# Design review of a minibinder against a DUF4377 domain-containing protein

The binder covered a surface of the target, a DUF4377 domain-containing protein, made up of several loops, the adjoining strands and the end of the chain. This surface mixed hydrophobic side chains with charged groups and exposed backbone.

Target sequence: MKNVLFLIIFFLITNFSAQKPVLHDLKDPKMHAGCYIHGKNNPVANLSEDEGALFNLNGKDEIFPSIKGTKEYPEAFGNKTYKIYIRETKSVKDGESCIENKVYSIKIIYKKKAYLYSKKGMCGC

The starting design was a helical minibinder of 83 residues that met the target mainly through its third helix.

Starting sequence: MEKFLKVFEEYLIEAFKDEKSKEEAKEIFKKIKKAIEKDEDIREKFWNFIAFVAGKGKPSREEILEYMRKVVKKILKKIEENE

Predicted complex (target, then binder):
């Protein structure tokens, strides 16, 4: 019993310190040309050609300037704390409009660790 | 979300002004708003409408109203299917 309890406590401590960044719903999403990544009620991201990407990774909405992408992740954004790499894994046109429904693969580099997400989104015309 | 819901409501009222009273359109909106909060597919159609309004093509008011009529009919059909 005591050995199991120590292992459970140790496991909890190590998992707590390796916390994955959360894609929070944006508090104030923007209405502009570009793409949205879906959240629970609001988008978790607005992606703009001209203004970078809006994300909430730490409790407040923040604009992440564009940075150089890679071949695998052509779109990238970042600041001193986070690097956010984005690629489309699926793109399907909406039959009623020019809207494109997307599935995104998102890689966030935070404190020298990579975290992976898959989220649905869409792009306007 | 609330500011975009207001945009959606305003276009809904206008899009159906020849078929529905303002009060009837507001009741339809309340039904849709509740569904947006609960149903992912309906919420996606809502955001598709927002993206269309904000799109680079800069749709005319009439194009927006026509798309609104299509979106609302699809949402209401989905709500009925869920009941």
């Amino acid at each position: 019993m005591k050995n199991v309890l120590f292992l459970i406590i140790f496991f909890l401590i190590t998992n707590f310190s390796a916390q994955k960044p959360v894609l929070h719903d944006l508090k104030d999403p923007k209405m502009h040309a570009g793409c949205y990544i879906h959240g629970k009620n609001n988008p978790v991201a607005n992606l703009s050609e001209d203004e970078g990407a809006l994300f909430n990774l730490n409790g407040k909405d923040e604009i992440f300037p564009s940075i150089k992408g890679t071949k695998e992740y052509p779109e990238a954004f970042g600041n001193k704390t986070y690097k956010i790499y984005i690629r489309e894994t699926k793109s399907v046109k909406d039959g009623e409009s020019c809207i494109e429904n997307k599935v995104y693969s998102i890689k966030i580099i935070y404190k020298k660790k990579a975290y992976l997400y898959s989220k649905k989104g869409m792009c306007g015309c | 979300m609330e500011k975009f819901l207001k945009v959606f409501e305003e276009y809904l009222i206008e899009a159906f002004k020849d078929e529905k009273s303002k009060e009837e359109a507001k009741e339809i909106f309340k039904k849709i708003k509740k569904a947006i909060e609960k149903d992912e597919d309906i919420r996606e159609k809502f955001w598709n409408f927002i993206a269309f309004v904000a799109g680079k093509g800069k749709p005319s008011r009439e194009e927006i109203l026509e798309y609104m009529r299509k979106v609302v009919k699809k949402i209401l059909k989905k709500i009925e299917e869920n009941e």

Binding was never measured, and all structures and outcomes described here were computed.

Step 1. F52Y/K56R changed a helix 3 phenylalanine that lay against target S97 and I99, and a loop lysine that touched target A33 and C125. The predicted effect on binding was neutral, and the starting design was retained. Y52 added contact with target C98, while R56 gained a salt bridge to target E49 but lost a backbone hydrogen bond to target C125, possibly an even trade.

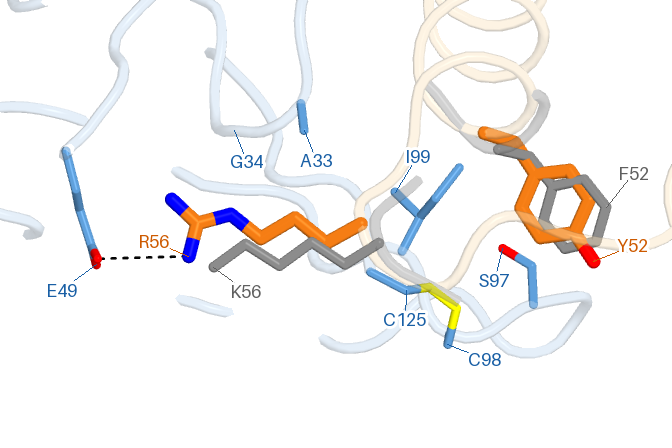
F52Y/K56R near target E49, S97, I99 and C125, with old side chains in gray, new ones in orange and target residues in blue. These views use one predicted model apiece and draw its polar contacts as dashes; the text counts only contacts that most of the models share.

Step 2. K3R/G57Q replaced a helix 1 lysine bonded to target D28 and the P29 backbone, and a loop glycine that grazed target C125. Predicted binding held, and neither mutation was kept. R3 reproduced the lysine's bonds, and a new backbone hydrogen bond between Q57 and target C125 brought no evident benefit.

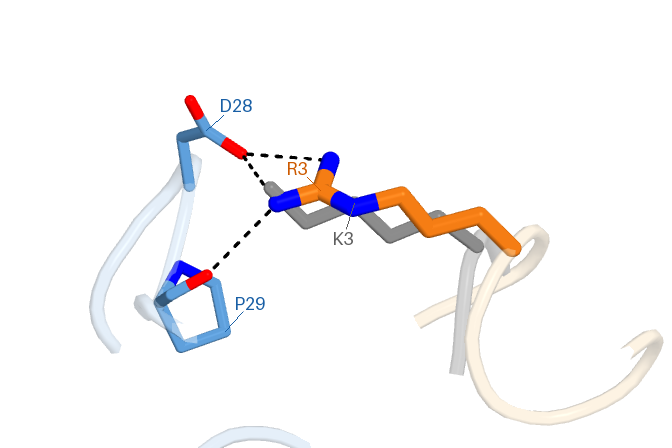
K3R beside target D28 and P29.

Step 3. N48H altered a helix 3 asparagine resting on target I99. No net effect on modelled binding followed, so it was set aside. The histidine reached target M122 and hydrogen-bonded to target N101, but binder E44 lost its contacts with target H38 and K120, which may have cancelled the gain.

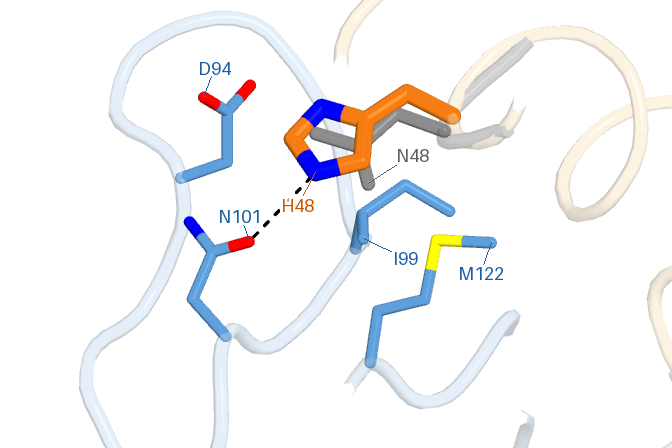
N48H among target D94, I99, N101 and M122.

Step 4. N48R/G55S changed the same asparagine and a loop glycine in faint contact with target C125. This variant was a stronger predicted binder than the start and became the best design so far. R48 spanned target D94, I99 and M122 and hydrogen-bonded to target N101, while S55 bonded to the target C125 backbone. Either could have outweighed the lost hydrogen bond between binder Y67 and target D94.

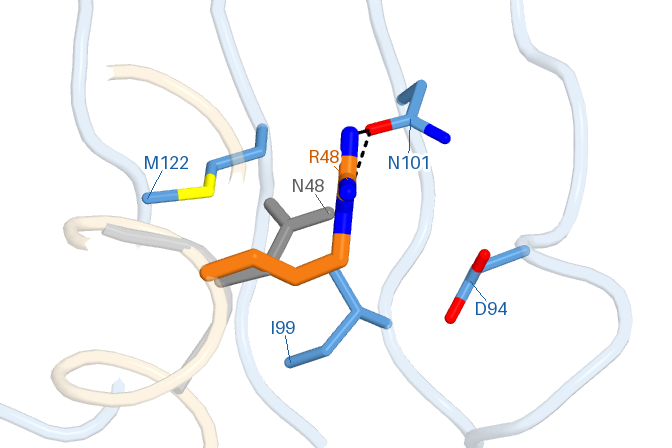
N48R among target D94, I99, N101 and M122.

Step 5. E44L replaced a helix 3 glutamate that leaned on target H38 and formed a salt bridge with target K120. The prediction for binding was unfavorable, and the mutation was dropped. Leucine still touched target H38 but could not pair with a charge, the likely cause. Binder K3 also lost its hydrogen bond to target P29.

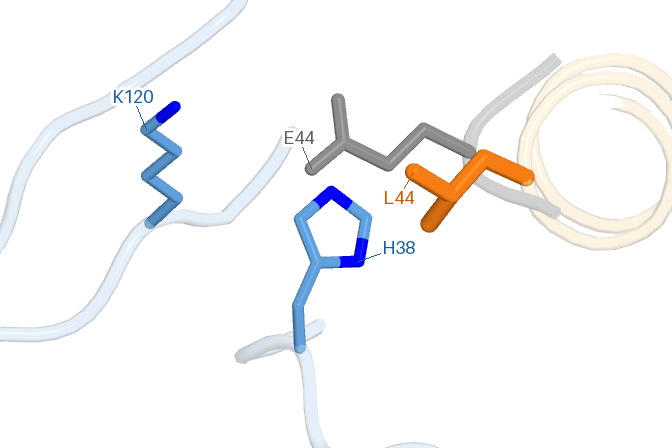
E44L beside target H38 and K120.

Step 6. K45R/A54V changed two helix 3 residues, a lysine without a lasting target contact and an alanine against target M31 and H32. Predicted binding improved greatly, and both were carried forward. R45 formed a salt bridge with target E96, and V54 touched only target M31, although binder S55 lost its hydrogen bond. The new charge pair, a fuller hydrophobic fit on the methionine, or both could explain the gain.

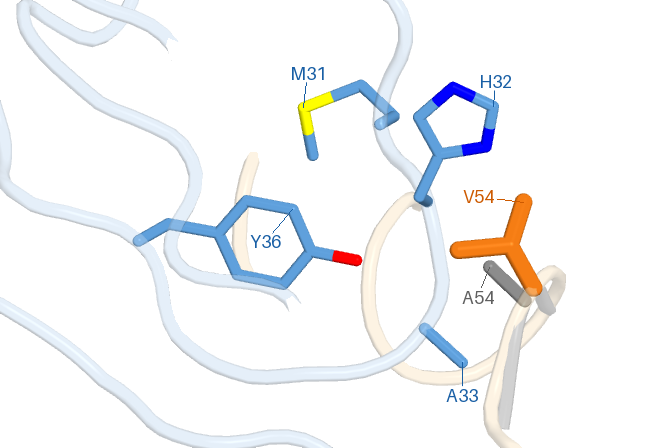
A54V near target M31, H32, A33 and Y36.

Step 7. F4E/W47I removed two aromatics: F4 in helix 1 lay on target P29 and M31, while W47 in helix 3 covered target M31, N42 and P43 and hydrogen-bonded to the target N41 backbone. Severe impairment of predicted binding followed, and the pair was discarded. The binder could no longer be placed reliably. Loss of ring packing around target M31 was a plausible cause, though neither mutation was isolated.

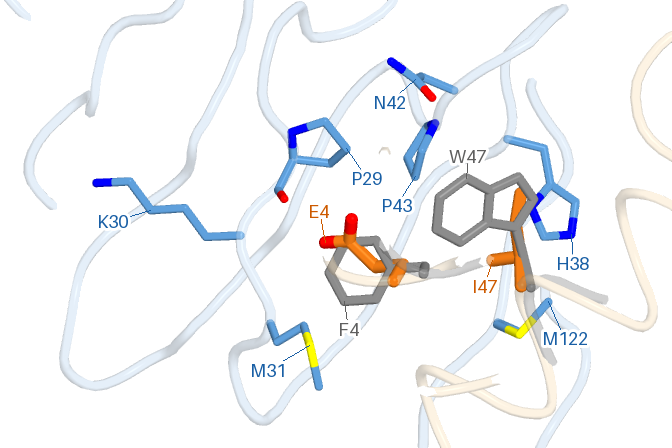
F4E/W47I near target P29, M31, N42 and P43.

Step 8. A51K replaced a helix 3 alanine that sat against target Y36 and M122. The variant was predicted to bind far more weakly than the best design so far and was rejected. No dependable bound arrangement emerged, probably because a long, charged side chain could not fit where a methyl group had been.

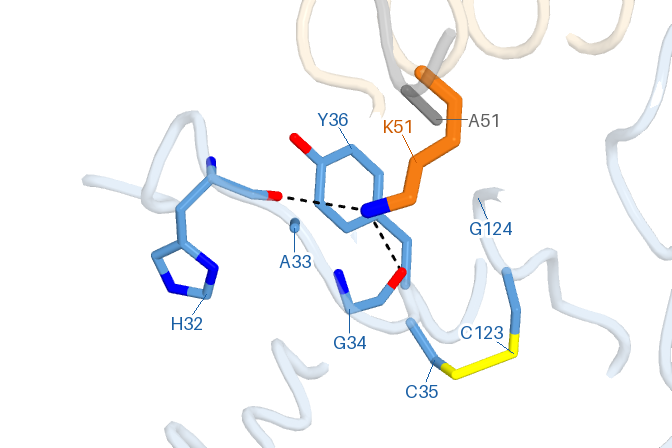
A51K near target A33, Y36 and G124.

Step 9. F4M/E44S changed the phenylalanine on target P29 and M31 and the glutamate at target H38 and K120. The computed verdict on binding was strongly unfavorable, and neither was kept. The binder's position became uncertain, leaving no contacts to interpret. Step 5 suggested that removing the charge contributed, but the methionine's share remained unknown.

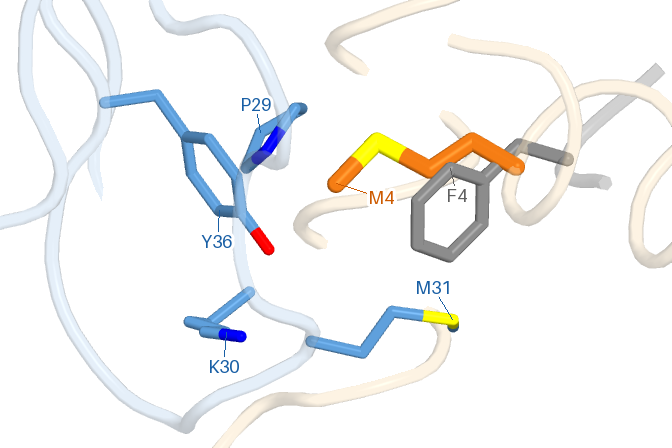
F4M near target P29, K30, M31 and Y36.

Step 10. I50V/K56R altered a helix 3 isoleucine touching target M31 and the loop lysine, by then paired with target E49. Predicted binding held steady, and the best design so far stood. V50 maintained the methionine contact, whereas R56 only brushed target A33 and C125, suggesting that this salt bridge was dispensable.

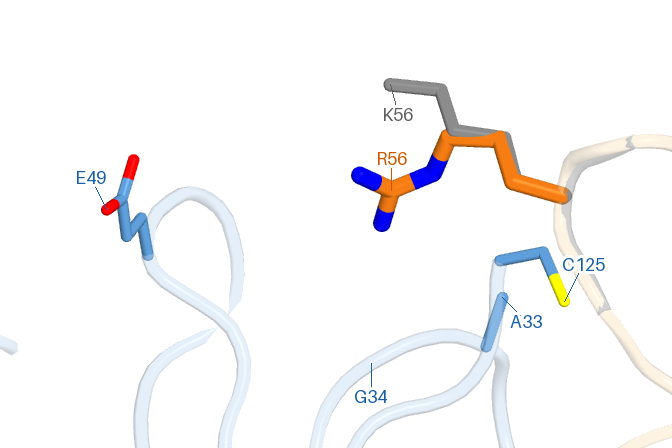
K56R near target A33, E49 and C125.

Step 11. E44M/Y67F changed the glutamate paired with target K120 and a helix 4 tyrosine against target E96 and S97. A large loss of modelled binding followed, and both were dropped. F67 preserved the tyrosine's contacts, while M44 touched target H38 without the salt bridge, making position 44 the likelier source.

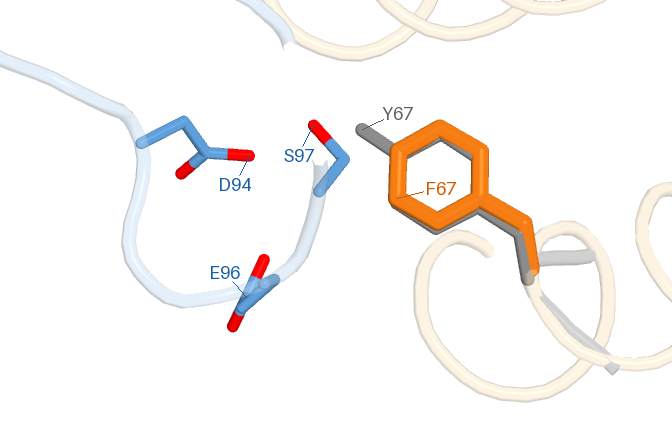
Y67F beside target D94, E96 and S97.

Step 12. M1F/E44R replaced the binder's first residue, which touched target N41, and the same glutamate. This variant was a far weaker predicted binder than the best design so far and was not retained. It had no reliable placement on the target. Arginine might have been repelled by target K120, although an effect of F1 could not be excluded.

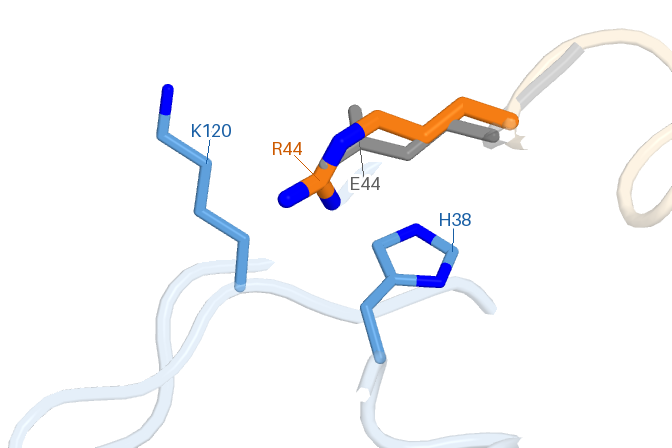
E44R beside target H38 and K120.

Step 13. F4W enlarged the helix 1 ring lying on target P29 and M31. Its predicted effect on binding was strongly favorable, and it joined the best design so far. W4 stayed against target M31 and hydrogen-bonded to the target P29 backbone, while binder W47 gained contact with that proline. An indole offers both a broad face and a hydrogen bond donor, which probably outweighed the lost salt bridge between binder K3 and target D28.

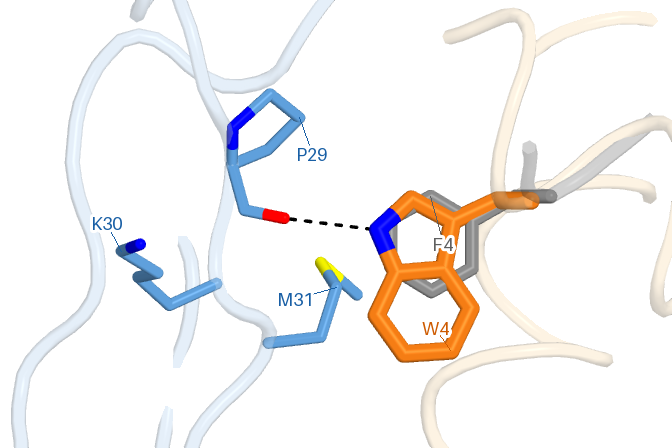
F4W beside target P29, K30 and M31.

Step 14. E44L/S55P changed the glutamate at target H38 and K120 and the loop serine on target C125. Predicted binding worsened sharply, and the pair was dropped. Both new residues kept their packing partners, but salt bridges to target K120, E96 and E49 disappeared. E44L had already been costly alone, and proline may have added to that by constraining the loop.

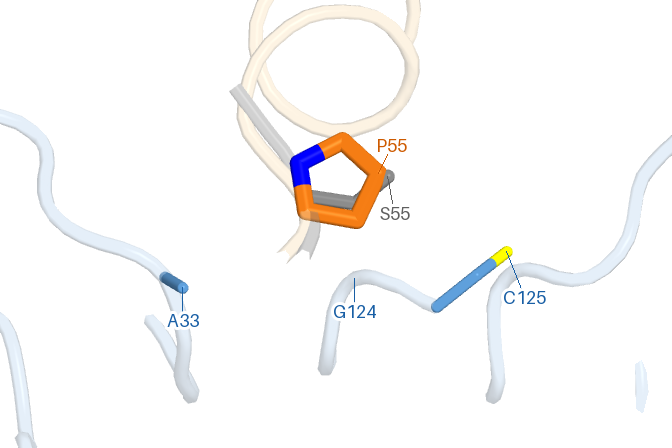
S55P near target A33, G124 and C125.

Step 15. R45Q/G57L replaced the arginine paired with target E96 and the glycine whose backbone by then bonded to that of target C125. The result was a major impairment of predicted binding, so neither was kept. Q45 made no lasting contact, L57 touched target C125 without the hydrogen bond, and binder F52 and Y67 slipped off target I99 and E96, respectively. Either lost bond could have been responsible.

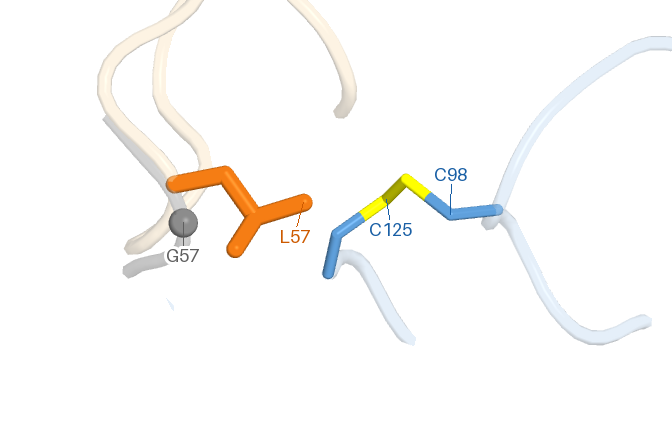
G57L beside target C98 and C125.

Step 16. R43W changed a helix 3 arginine that hydrogen-bonded to the target K40 backbone and touched target N41. The variant was expected to bind much more weakly than the best design so far and was rejected. Yet W43 spread across target H38 through N42, bonding to the backbone there. Binder W47 lost target P29 and binder A51 lost target M122, but other contacts appeared, so the contacts did not clearly explain the result.

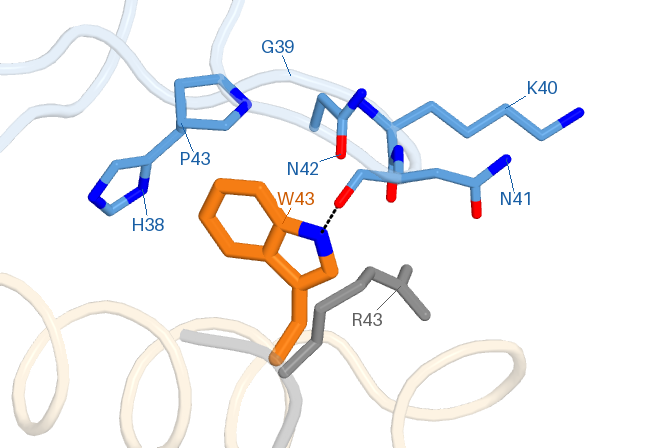
R43W along target residues H38 through P43.

Step 17. E40D/R48Y altered a helix 3 glutamate with no stable target partner and the arginine on target I99 and M122. The predicted effect on binding was strongly unfavorable, and both were discarded. D40 remained unengaged, while Y48 kept the arginine's contacts and hydrogen-bonded to target N101. Binder W47, F52 and Y67 lost packing, hinting that the rigid ring shifted the interface, though it was not tested alone.

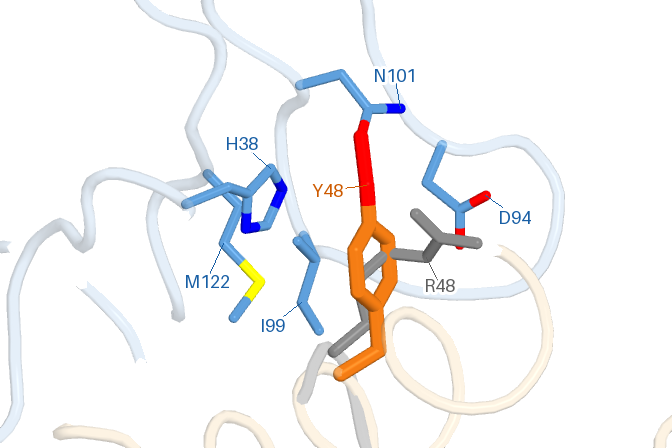
R48Y among target D94, I99, N101 and M122.

Step 18. I50Q/F52Y changed the isoleucine on target M31 and the phenylalanine against target C98, I99 and C125. Modelled binding worsened greatly, and neither was adopted. Q50 scarcely reached target M31, Y52 moved to target S97, and binder W47 lost target P29 and M31. Since F52Y had been tolerated in step 1, the polar glutamine was the likelier cause, although the surrounding design had changed in between.

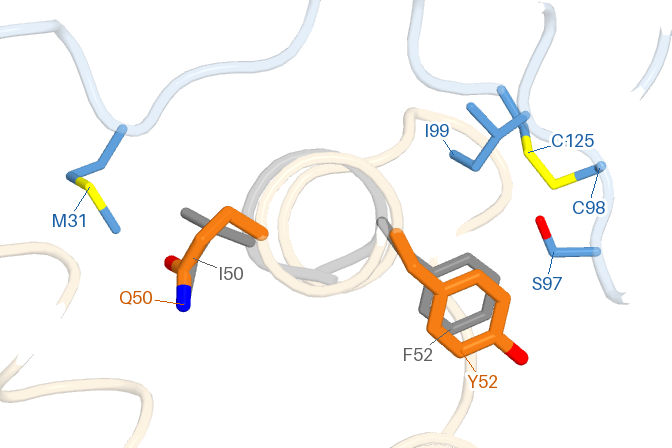
I50Q/F52Y near target M31, S97, C98, I99 and C125.

The best design overall came from step 13 and carried F4W/K45R/N48R/A54V/G55S. It was predicted to bind far better than the start, with a confidently modelled interface.

Final sequence: MEKWLKVFEEYLIEAFKDEKSKEEAKEIFKKIKKAIEKDEDIRERFWRFIAFVVSKGKPSREEILEYMRKVVKKILKKIEENE

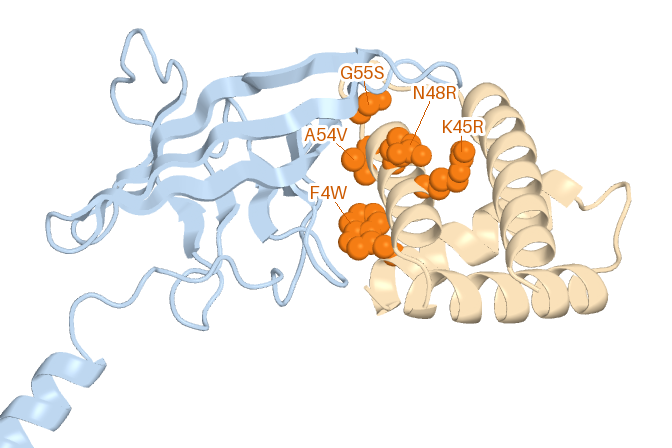
The final complex, with the target in pale blue, the binder in pale orange and side chains that differ from the start as orange spheres.

The predictions favored a hydrophobic cluster around target P29 and M31, built from binder W4, W47, V54 and isoleucine or valine at position 50. Both tryptophans also hydrogen-bonded to the target backbone, and F4W was the only gain traced to a single mutation. Against target Y36, I99 and M122, the preferred binder presented a small A51, an aromatic F52 and a long, flexible R48.

Among charges, the predictions most consistently favored binder E44 opposite target K120, as every variant that replaced it fared worse. Binder R45 opposite target E96, and S55 and G57 beside target C125, had support only from paired mutations. The changes to avoid were loss of the acid at binder position 44, lysine at 51 and tryptophan at 43, and less certainly a polar residue at 50, tyrosine at 48, proline at 55 or loss of the rings at 4 and 47. Extra contacts alone, including a hydrogen bond to target N101, did not ensure better predicted binding.